Nanobody substitutions at the surface of an antibiotic biosynthesis monooxygenase

The target is an antibiotic biosynthesis monooxygenase from Pseudomonadota, or possibly one domain of it.

Target sequence: MTELTNIAFIRALPGKSLELGRELCALVTPTREEEGCIGYEVHQSGDDPDIWFLYENWRSAEDMEAHFDTPHFAAFSERAEMLVEGELTLHRFMRYSDVKVIEARGCAA

Starting nanobody (VHH, 124 residues): QVQLVESGGGLVQAGDSLTLSCAASGRTFSIAVMGWFRQHPGKEREFVASIRWLTGSTYYADSVKGRFTISRDDVKNMVYLQMNSLKPEDTAVYYCAAAGYFSIKFREESYKYWGQGTQVTVSS

Predicted complex (target, then binder):
Amino acid sequence: MTELTNIAFIRALPGKSLELGRELCALVTPTREEEGCIGYEVHQSGDDPDIWFLYENWRSAEDMEAHFDTPHFAAFSERAEMLVEGELTLHRFMRYSDVKVIEARGCAA
Amino acid sequence: QVQLVESGGGLVQAGDSLTLSCAASGRTFSIAVMGWFRQHPGKEREFVASIRWLTGSTYYADSVKGRFTISRDDVKNMVYLQMNSLKPEDTAVYYCAAAGYFSIKFREESYKYWGQGTQVTVSS
């Protein structure tokens, strides 16, 4: 299974950005405690305070999908229905730096 | 935001095979699960099959397991339902459906986007 980097974008409904930020922050500690979570960071856009950005690193795509079945994500999802414009947008990436290659890379040694 | 269009329905004989297609367009990065449901005449809609968009993990109703196969083409944003060994009791309107990440469940209520349906009729 390949390590996964997820980029998630979420737009708050007008007037709901502060409340969304609190709910996203409440998700951080329990998410970081998941065995498959390598990293999980919440950011607010400096240009548009209604836009929120999550930077996530998972051991595998399966571990990231298991995250959506957790009680803490279910609780977040229930509250987010009235805070979020539409749905989250998820962009999947594989980390390319420090990937071991036959061509001896400095980071992979 | 997401539009779903089914195709491939029709009239076939028992024992035949048929492939349904579902084209997704719009904000497809919001799709976490795609599925097929069917509605028999005079009955409530029932779950047939689903596929998780990122991993390709599949789930099937017991009544179709071993006969039906769901698959995806994430380049074309297509989902397919290959139906083999069709029986008269498979006669139904088949609906393509999609769920977002906030509602990843196999229940009908979790699916927010629906196609118009395509008729499959299996004659004896």

The site spans a helical stretch of the target from Ala61 to Glu81, a loop containing Val84, Glu87 and Leu88, and a strand from Thr89 to Arg92. It mixes hydrophobic side chains with acidic ones. Numbering is sequential along each chain and follows no antibody scheme. Every substitution is in the binder's CDR1 (positions 27 to 30 here), CDR2 (52 to 55) or CDR3 (99 to 113). All structures and binding effects described here are predicted by computation, and none has been measured.

The first design is R27Y/G100E/F102Y. In the starting binder, Arg27 hydrogen-bonds to target Thr89, Gly100 grazes Glu87, and Phe102 lies against Phe73, Phe76, Ser77, Ala80, Val84, Glu87 and Leu88. Predicted affinity is far lower than at the start, and the binder cannot be placed reliably. A new carboxylate near target Glu87 may be repelled, though any of the changes could be responsible.

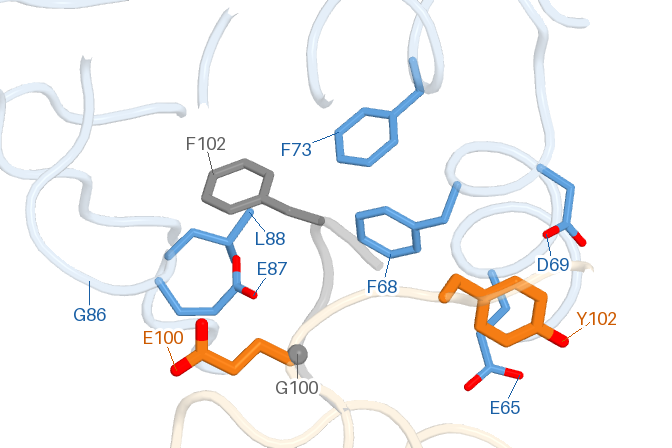
F102Y and G100E overlaid on the earlier pose near target Phe68, Phe73 and Glu87, with old side chains gray, new ones orange and target residues blue. In every panel, a dashed line is a polar contact in that particular model; the discussion ignores those that don't recur across predictions.

R27K/S30I/K112Y alters the binder's hydrogen-bond partner for target Thr89, along with Ser30, which brushes Glu87, Leu88 and Thr89, and Lys112, which just reaches Glu87. Again predicted affinity is much lower, with no dependable pose. Losing a positive charge near Glu87 is one possible cause.

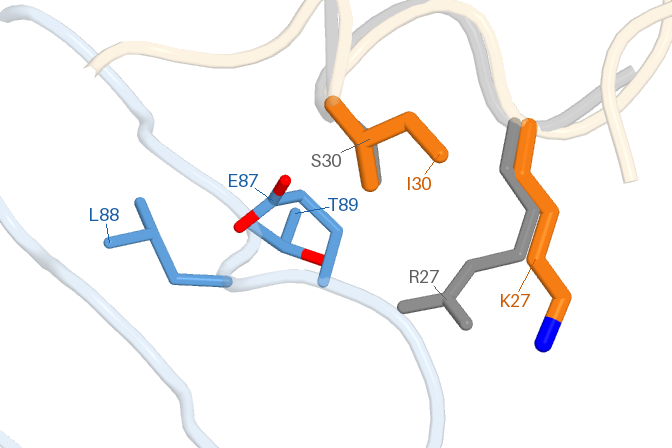
S30I and R27K overlaid on the earlier pose beside target Glu87, Leu88 and Thr89.

In F29M/Y101L/I104M, the outgoing Phe29 contacts target His91 and pairs through its backbone with Leu90, Tyr101 rests on Phe68, Leu88 and Leu90, and Ile104 meets Phe68. The result is far lower predicted affinity and an uncertain binding mode. The replacements are all hydrophobic, which suggests that shape matters as well.

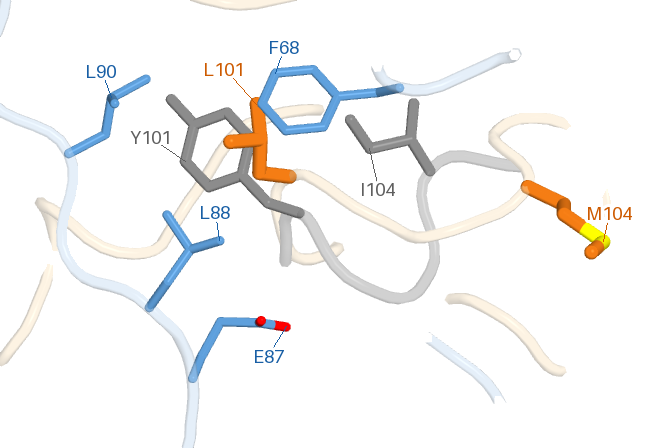
Y101L and I104M overlaid on the earlier pose near target Phe68, Leu88 and Leu90.

F29N/F102L/I104R replaces the binder residues lying on target His91, on the patch around Phe76 and Leu88, and on Phe68, respectively. Predicted affinity is higher, making this the best design so far. Asn29 keeps the backbone pairing with Leu90, contacts Thr89 and hydrogen-bonds to His91. Leu102 covers Phe76, Ala80, Val84 and Leu88, with a backbone hydrogen bond to Ser77, while Arg104 forms salt bridges with Glu65 and Asp69. Better polar pairing plausibly helps, but the individual contributions are unresolved.

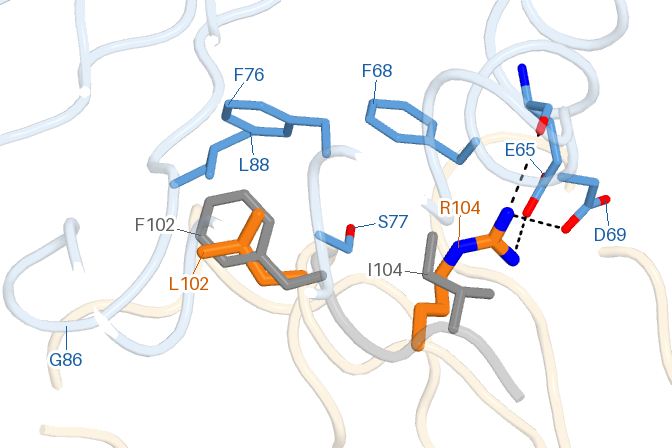
F102L and I104R with target Glu65, Asp69, Phe76 and Leu88.

On this background comes T55G/Y101K/K112R. Binder Thr55 touches target Ala61 and Glu62 and hydrogen-bonds to Glu65, Tyr101 sits on Phe68 and Leu90, and Lys112 now forms a salt bridge with Glu87. Predicted affinity is much lower, and no trustworthy complex emerges. Glycine lacks the threonine hydroxyl, and lysine would bring a charge onto a nonpolar surface, so either may be costly.

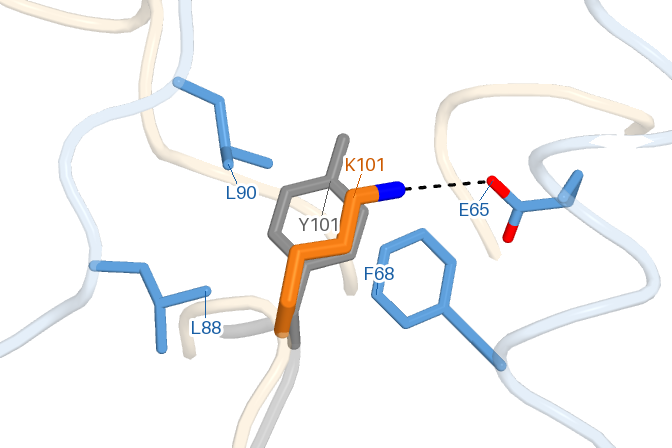
Y101K near target Glu65, Phe68, Leu88 and Leu90.

N29S/T55S/L102Y changes the binder's hydrogen-bond partners for target His91 and Glu65, and the leucine on the Phe76 patch. This design has lower predicted affinity. Ser29 retains only the backbone pairing, and Ser55 still bonds to Glu65 but leaves Ala61. Tyr102 spreads onto Phe73 and Glu87 without the bond to Ser77. Its broader footprint may not repay the lost hydrogen bonds.

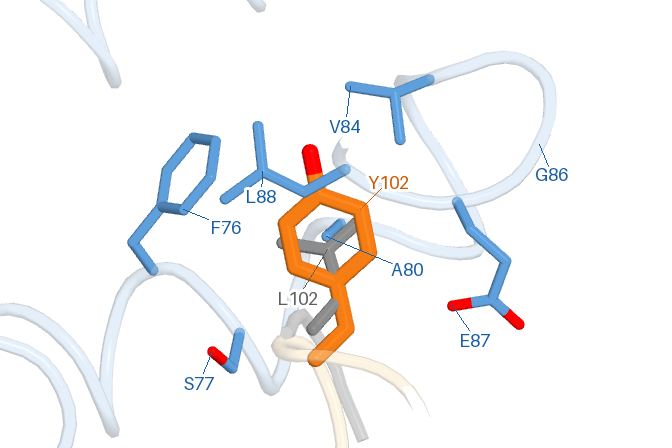
L102Y among target Phe76, Ser77, Ala80, Val84 and Leu88.

Next is R52K/Y101E/L102M. Binder Arg52 forms salt bridges with target Glu65 and Asp69, Tyr101 covers Phe68 and Leu90, and Leu102 occupies the Phe76 patch. Predicted affinity is far lower, and the pose is unresolved. Glutamate probably suits a hydrophobic spot on an acidic face poorly, and lysine may not span the carboxylates as arginine does.

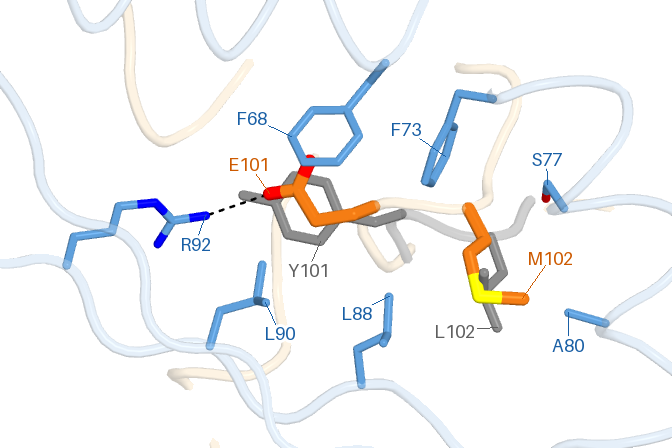
L102M and Y101E near target Phe68, Phe73, Leu88 and Leu90.

N29V/L54V/Y113H involves the asparagine bonded to target His91, Leu54, which lies on Met64, Glu65 and Arg92, and Tyr113, which skims Glu87. Here predicted affinity is lower. Val29 touches His91 but cannot hydrogen-bond through its side chain. Val54 keeps the same partners, although neighboring Arg52 and Thr55 lose some contact with the helix. These losses seem to outweigh new hydrogen bonds from binder His113 and Ser30 to Glu87.

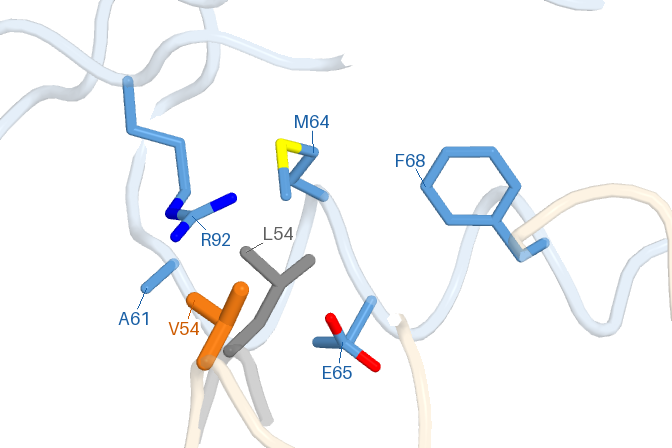
L54V with target Met64, Glu65, Phe68 and Arg92.

A99R/S103R/Y111F changes CDR3 residues that have no persistent contact with the target. Predicted affinity is higher, and this becomes the best design so far. Arg99 and Phe111 remain off the interface, and Arg103 only grazes target Ser77. Binder Tyr113 settles against Glu87, while Arg104 loses its salt bridge with Glu65. The contacts do not readily explain the gain, which might reflect loop shape or added positive charge near an acidic surface.

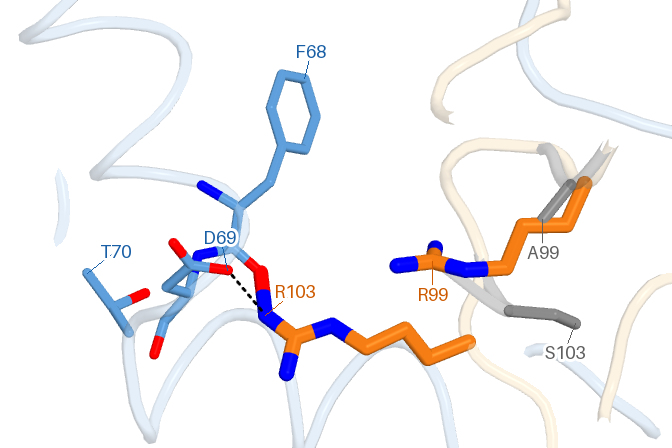
S103R and A99R with target Phe68, Asp69 and Thr70.

N29F/L102F restores the starting phenylalanines in place of the asparagine bonded to target His91 and the leucine now touching Phe76, Ser77, Val84 and Leu88. The reversion gives lower predicted affinity. Phe29 forfeits the His91 hydrogen bond, and Phe102 regains its wider footprint. This supports Asn29 and Leu102 as a pair, without showing which matters more.

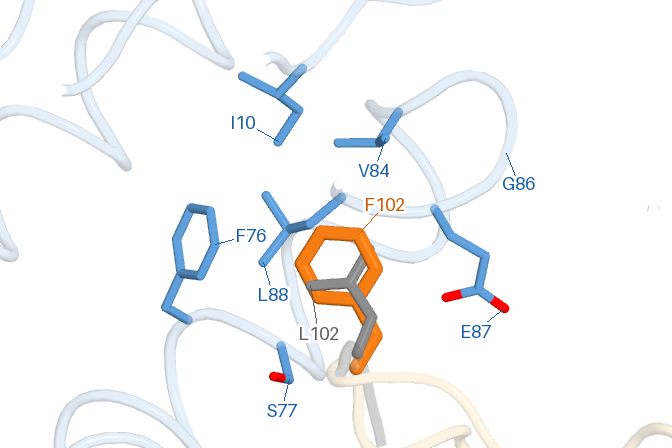
L102F among target Phe76, Ser77, Val84 and Leu88.

In S30G/L54D/T55Y, binder Ser30 starts out against target Glu87, Leu54 against Met64, Glu65, Phe68 and Arg92, and Thr55 against Ala61, Glu62 and Glu65. Predicted affinity is much lower. Asp54 gains a salt bridge with Arg92 but abandons the hydrophobic contacts, Tyr55 makes no hydrogen bond to Glu65, and Gly30 merely brushes Leu88. Binder Asn29 also loses its bonds to Leu90 and His91, so the new ion pair appears to come at the cost of both the helix and strand contacts.

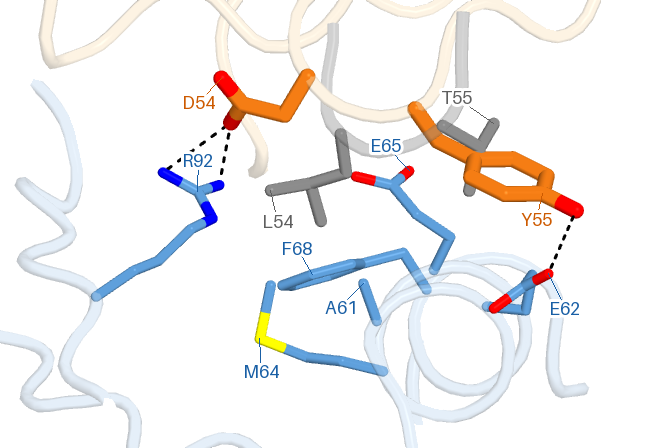
T55Y and L54D with target Met64, Glu65, Phe68 and Arg92.

Y101T/R104I removes the binder's ring from target Phe68 and Leu90, together with an arginine that by now only skirts Gly86 and Glu87. Far lower predicted affinity follows, with no reliable placement. Threonine is probably too small to cover the surface that tyrosine does.

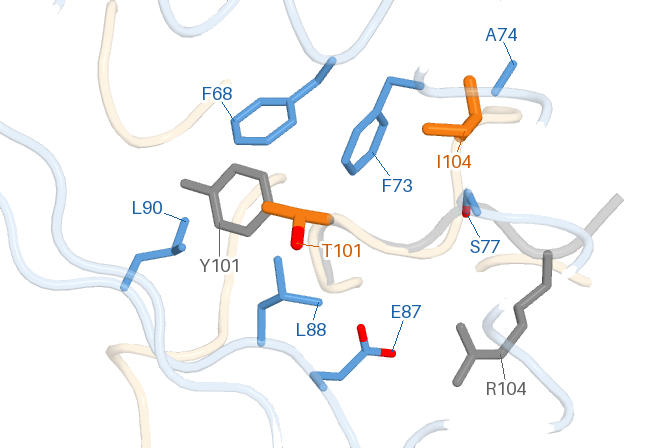
Y101T and R104I near target Phe68, Phe73, Leu88 and Leu90.

R104I/F106M/E108L replaces the same arginine, plus Phe106 and Glu108, which have no lasting target contact. Predicted affinity is about the same, and the substitutions are not kept. Ile104 grazes target Ser77, Met106 and Leu108 stay clear, and binder Arg103 gains a salt bridge with Glu81. The tolerance of R104I here points to Y101T as the likelier cause of the preceding loss.

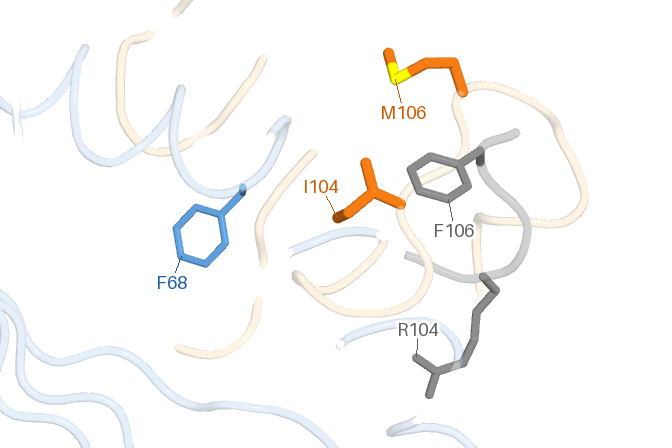
R104I and F106M near target Phe68, with the earlier binder overlaid on the new pose.

Y101I/Y113R exchanges the binder tyrosine on target Phe68 and Leu90 and the one hydrogen-bonded to Glu87. Its predicted affinity is lower. Ile101 holds Phe68 and reaches Phe73 and Leu88, but leaves Leu90. Arg113 finds no stable partner, and binder Ser30 and Lys112 also disengage from Glu87. Positive charge alone evidently does not secure that glutamate.

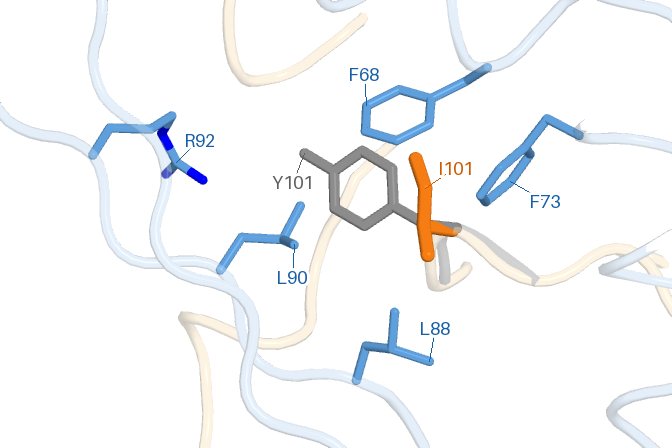
Y101I with target Phe68, Phe73, Leu88 and Leu90.

S30L/Y101R/R103Y acts on the binder residues touching target Glu87, lying over Phe68 and Leu90, and brushing Ser77, respectively. Predicted affinity is far lower, and the binder's position is uncertain. As with lysine and glutamate, a charge at position 101 may be a poor match for its nonpolar partners.

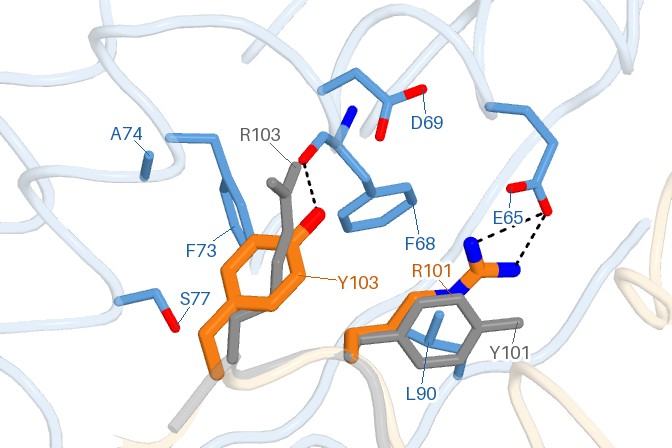
Y101R and R103Y near target Phe68, Phe73, Ser77 and Leu90.

K105G/S110D changes a CDR3 lysine and serine, neither in sustained contact with the target. Predicted affinity is higher, so this is now the best design so far. The new residues also stay off the interface, but binder Arg103 forms a salt bridge with target Glu81 and Arg104 meets Ala74. The effect is presumably indirect, perhaps through glycine letting the loop rearrange. The Glu81 bridge may not be the whole explanation, since it appeared earlier without a gain.

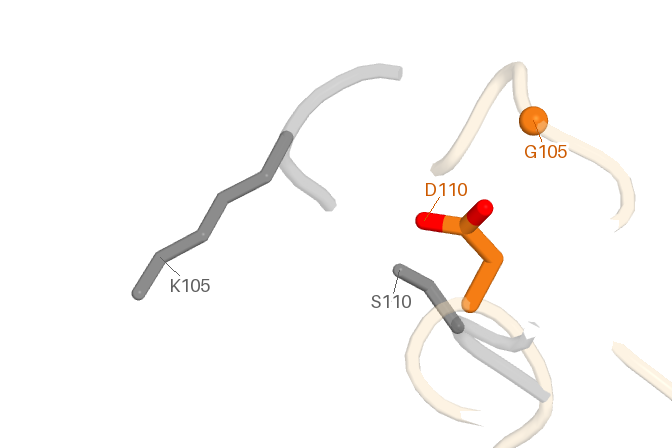
K105G and S110D, with the earlier binder overlaid on the new pose and no target residue close enough to be drawn.

R27K/Y101S/Y113W is built on that design, in which binder Arg27 only brushes target Thr89, Tyr101 covers Phe68 and Leu90, and Tyr113 hydrogen-bonds to Glu87. The outcome is much lower predicted affinity. Lys27 has no steady partner, Ser101 touches only Phe68, and Trp113 lies on Glu87 without the hydrogen bond. Binder Leu54 also slips off Phe68, so poorer coverage of the hydrophobic surface is a likely contributor.

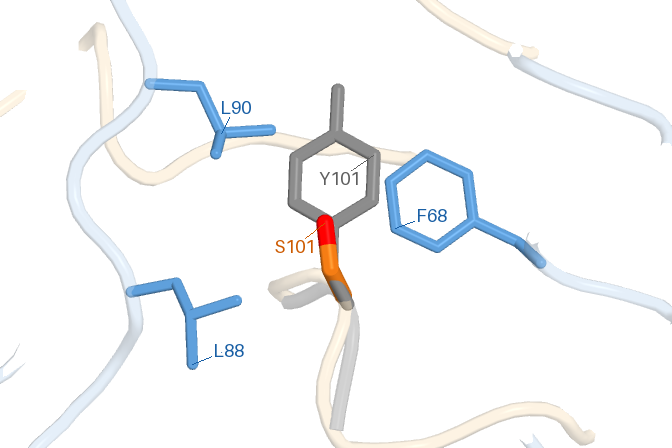
Y101S with target Phe68, Leu88 and Leu90.

The best design overall carries F29N/A99R/F102L/S103R/I104R/K105G/S110D/Y111F. Its predicted affinity is far higher than that of the starting nanobody, and its modelled interface is moderately confident.

Final sequence: QVQLVESGGGLVQAGDSLTLSCAASGRTNSIAVMGWFRQHPGKEREFVASIRWLTGSTYYADSVKGRFTISRDDVKNMVYLQMNSLKPEDTAVYYCAARGYLRRGFREEDFKYWGQGTQVTVSS

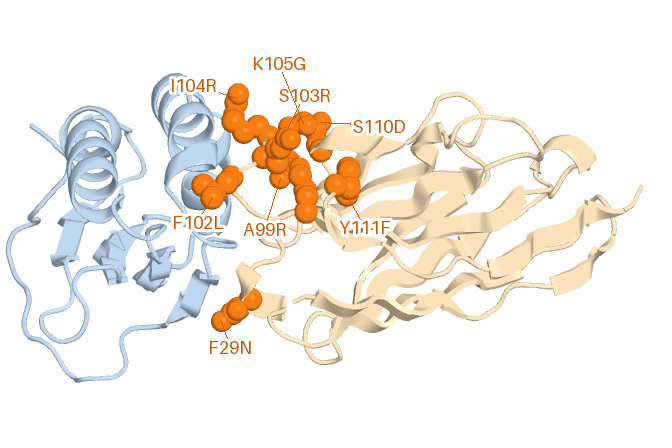
The final complex, with the target pale blue, the binder pale orange and side chains that differ from the start as orange spheres.

Against this target, the predictions favor a hydrophobic center with polar contacts around it. In the center, binder Tyr101 covers target Phe68 and Leu90, Leu54 lies on Met64, Phe68 and Arg92, and Leu102 meets Val84 and Leu88. At the strand, Asn29 combines backbone pairing to Leu90 with a hydrogen bond to His91. The target's acidic residues take positive or hydroxyl-bearing partners: Arg52 for Glu65 and Asp69, Thr55 for Glu65, Arg103 for Glu81, and Lys112 and Tyr113 for Glu87. Arg104 bonds to the Phe68 backbone but seems less essential, and CDR3 positions away from the interface are worth varying.

The predictions argue most consistently against replacing Tyr101, especially with a small or charged residue. They also disfavor aspartate at 54, losing the hydroxyl at 55, a side chain at 29 that does not bond to His91, and an aromatic ring in place of Leu102. Because substitutions are always made in groups, each of these preferences remains an inference.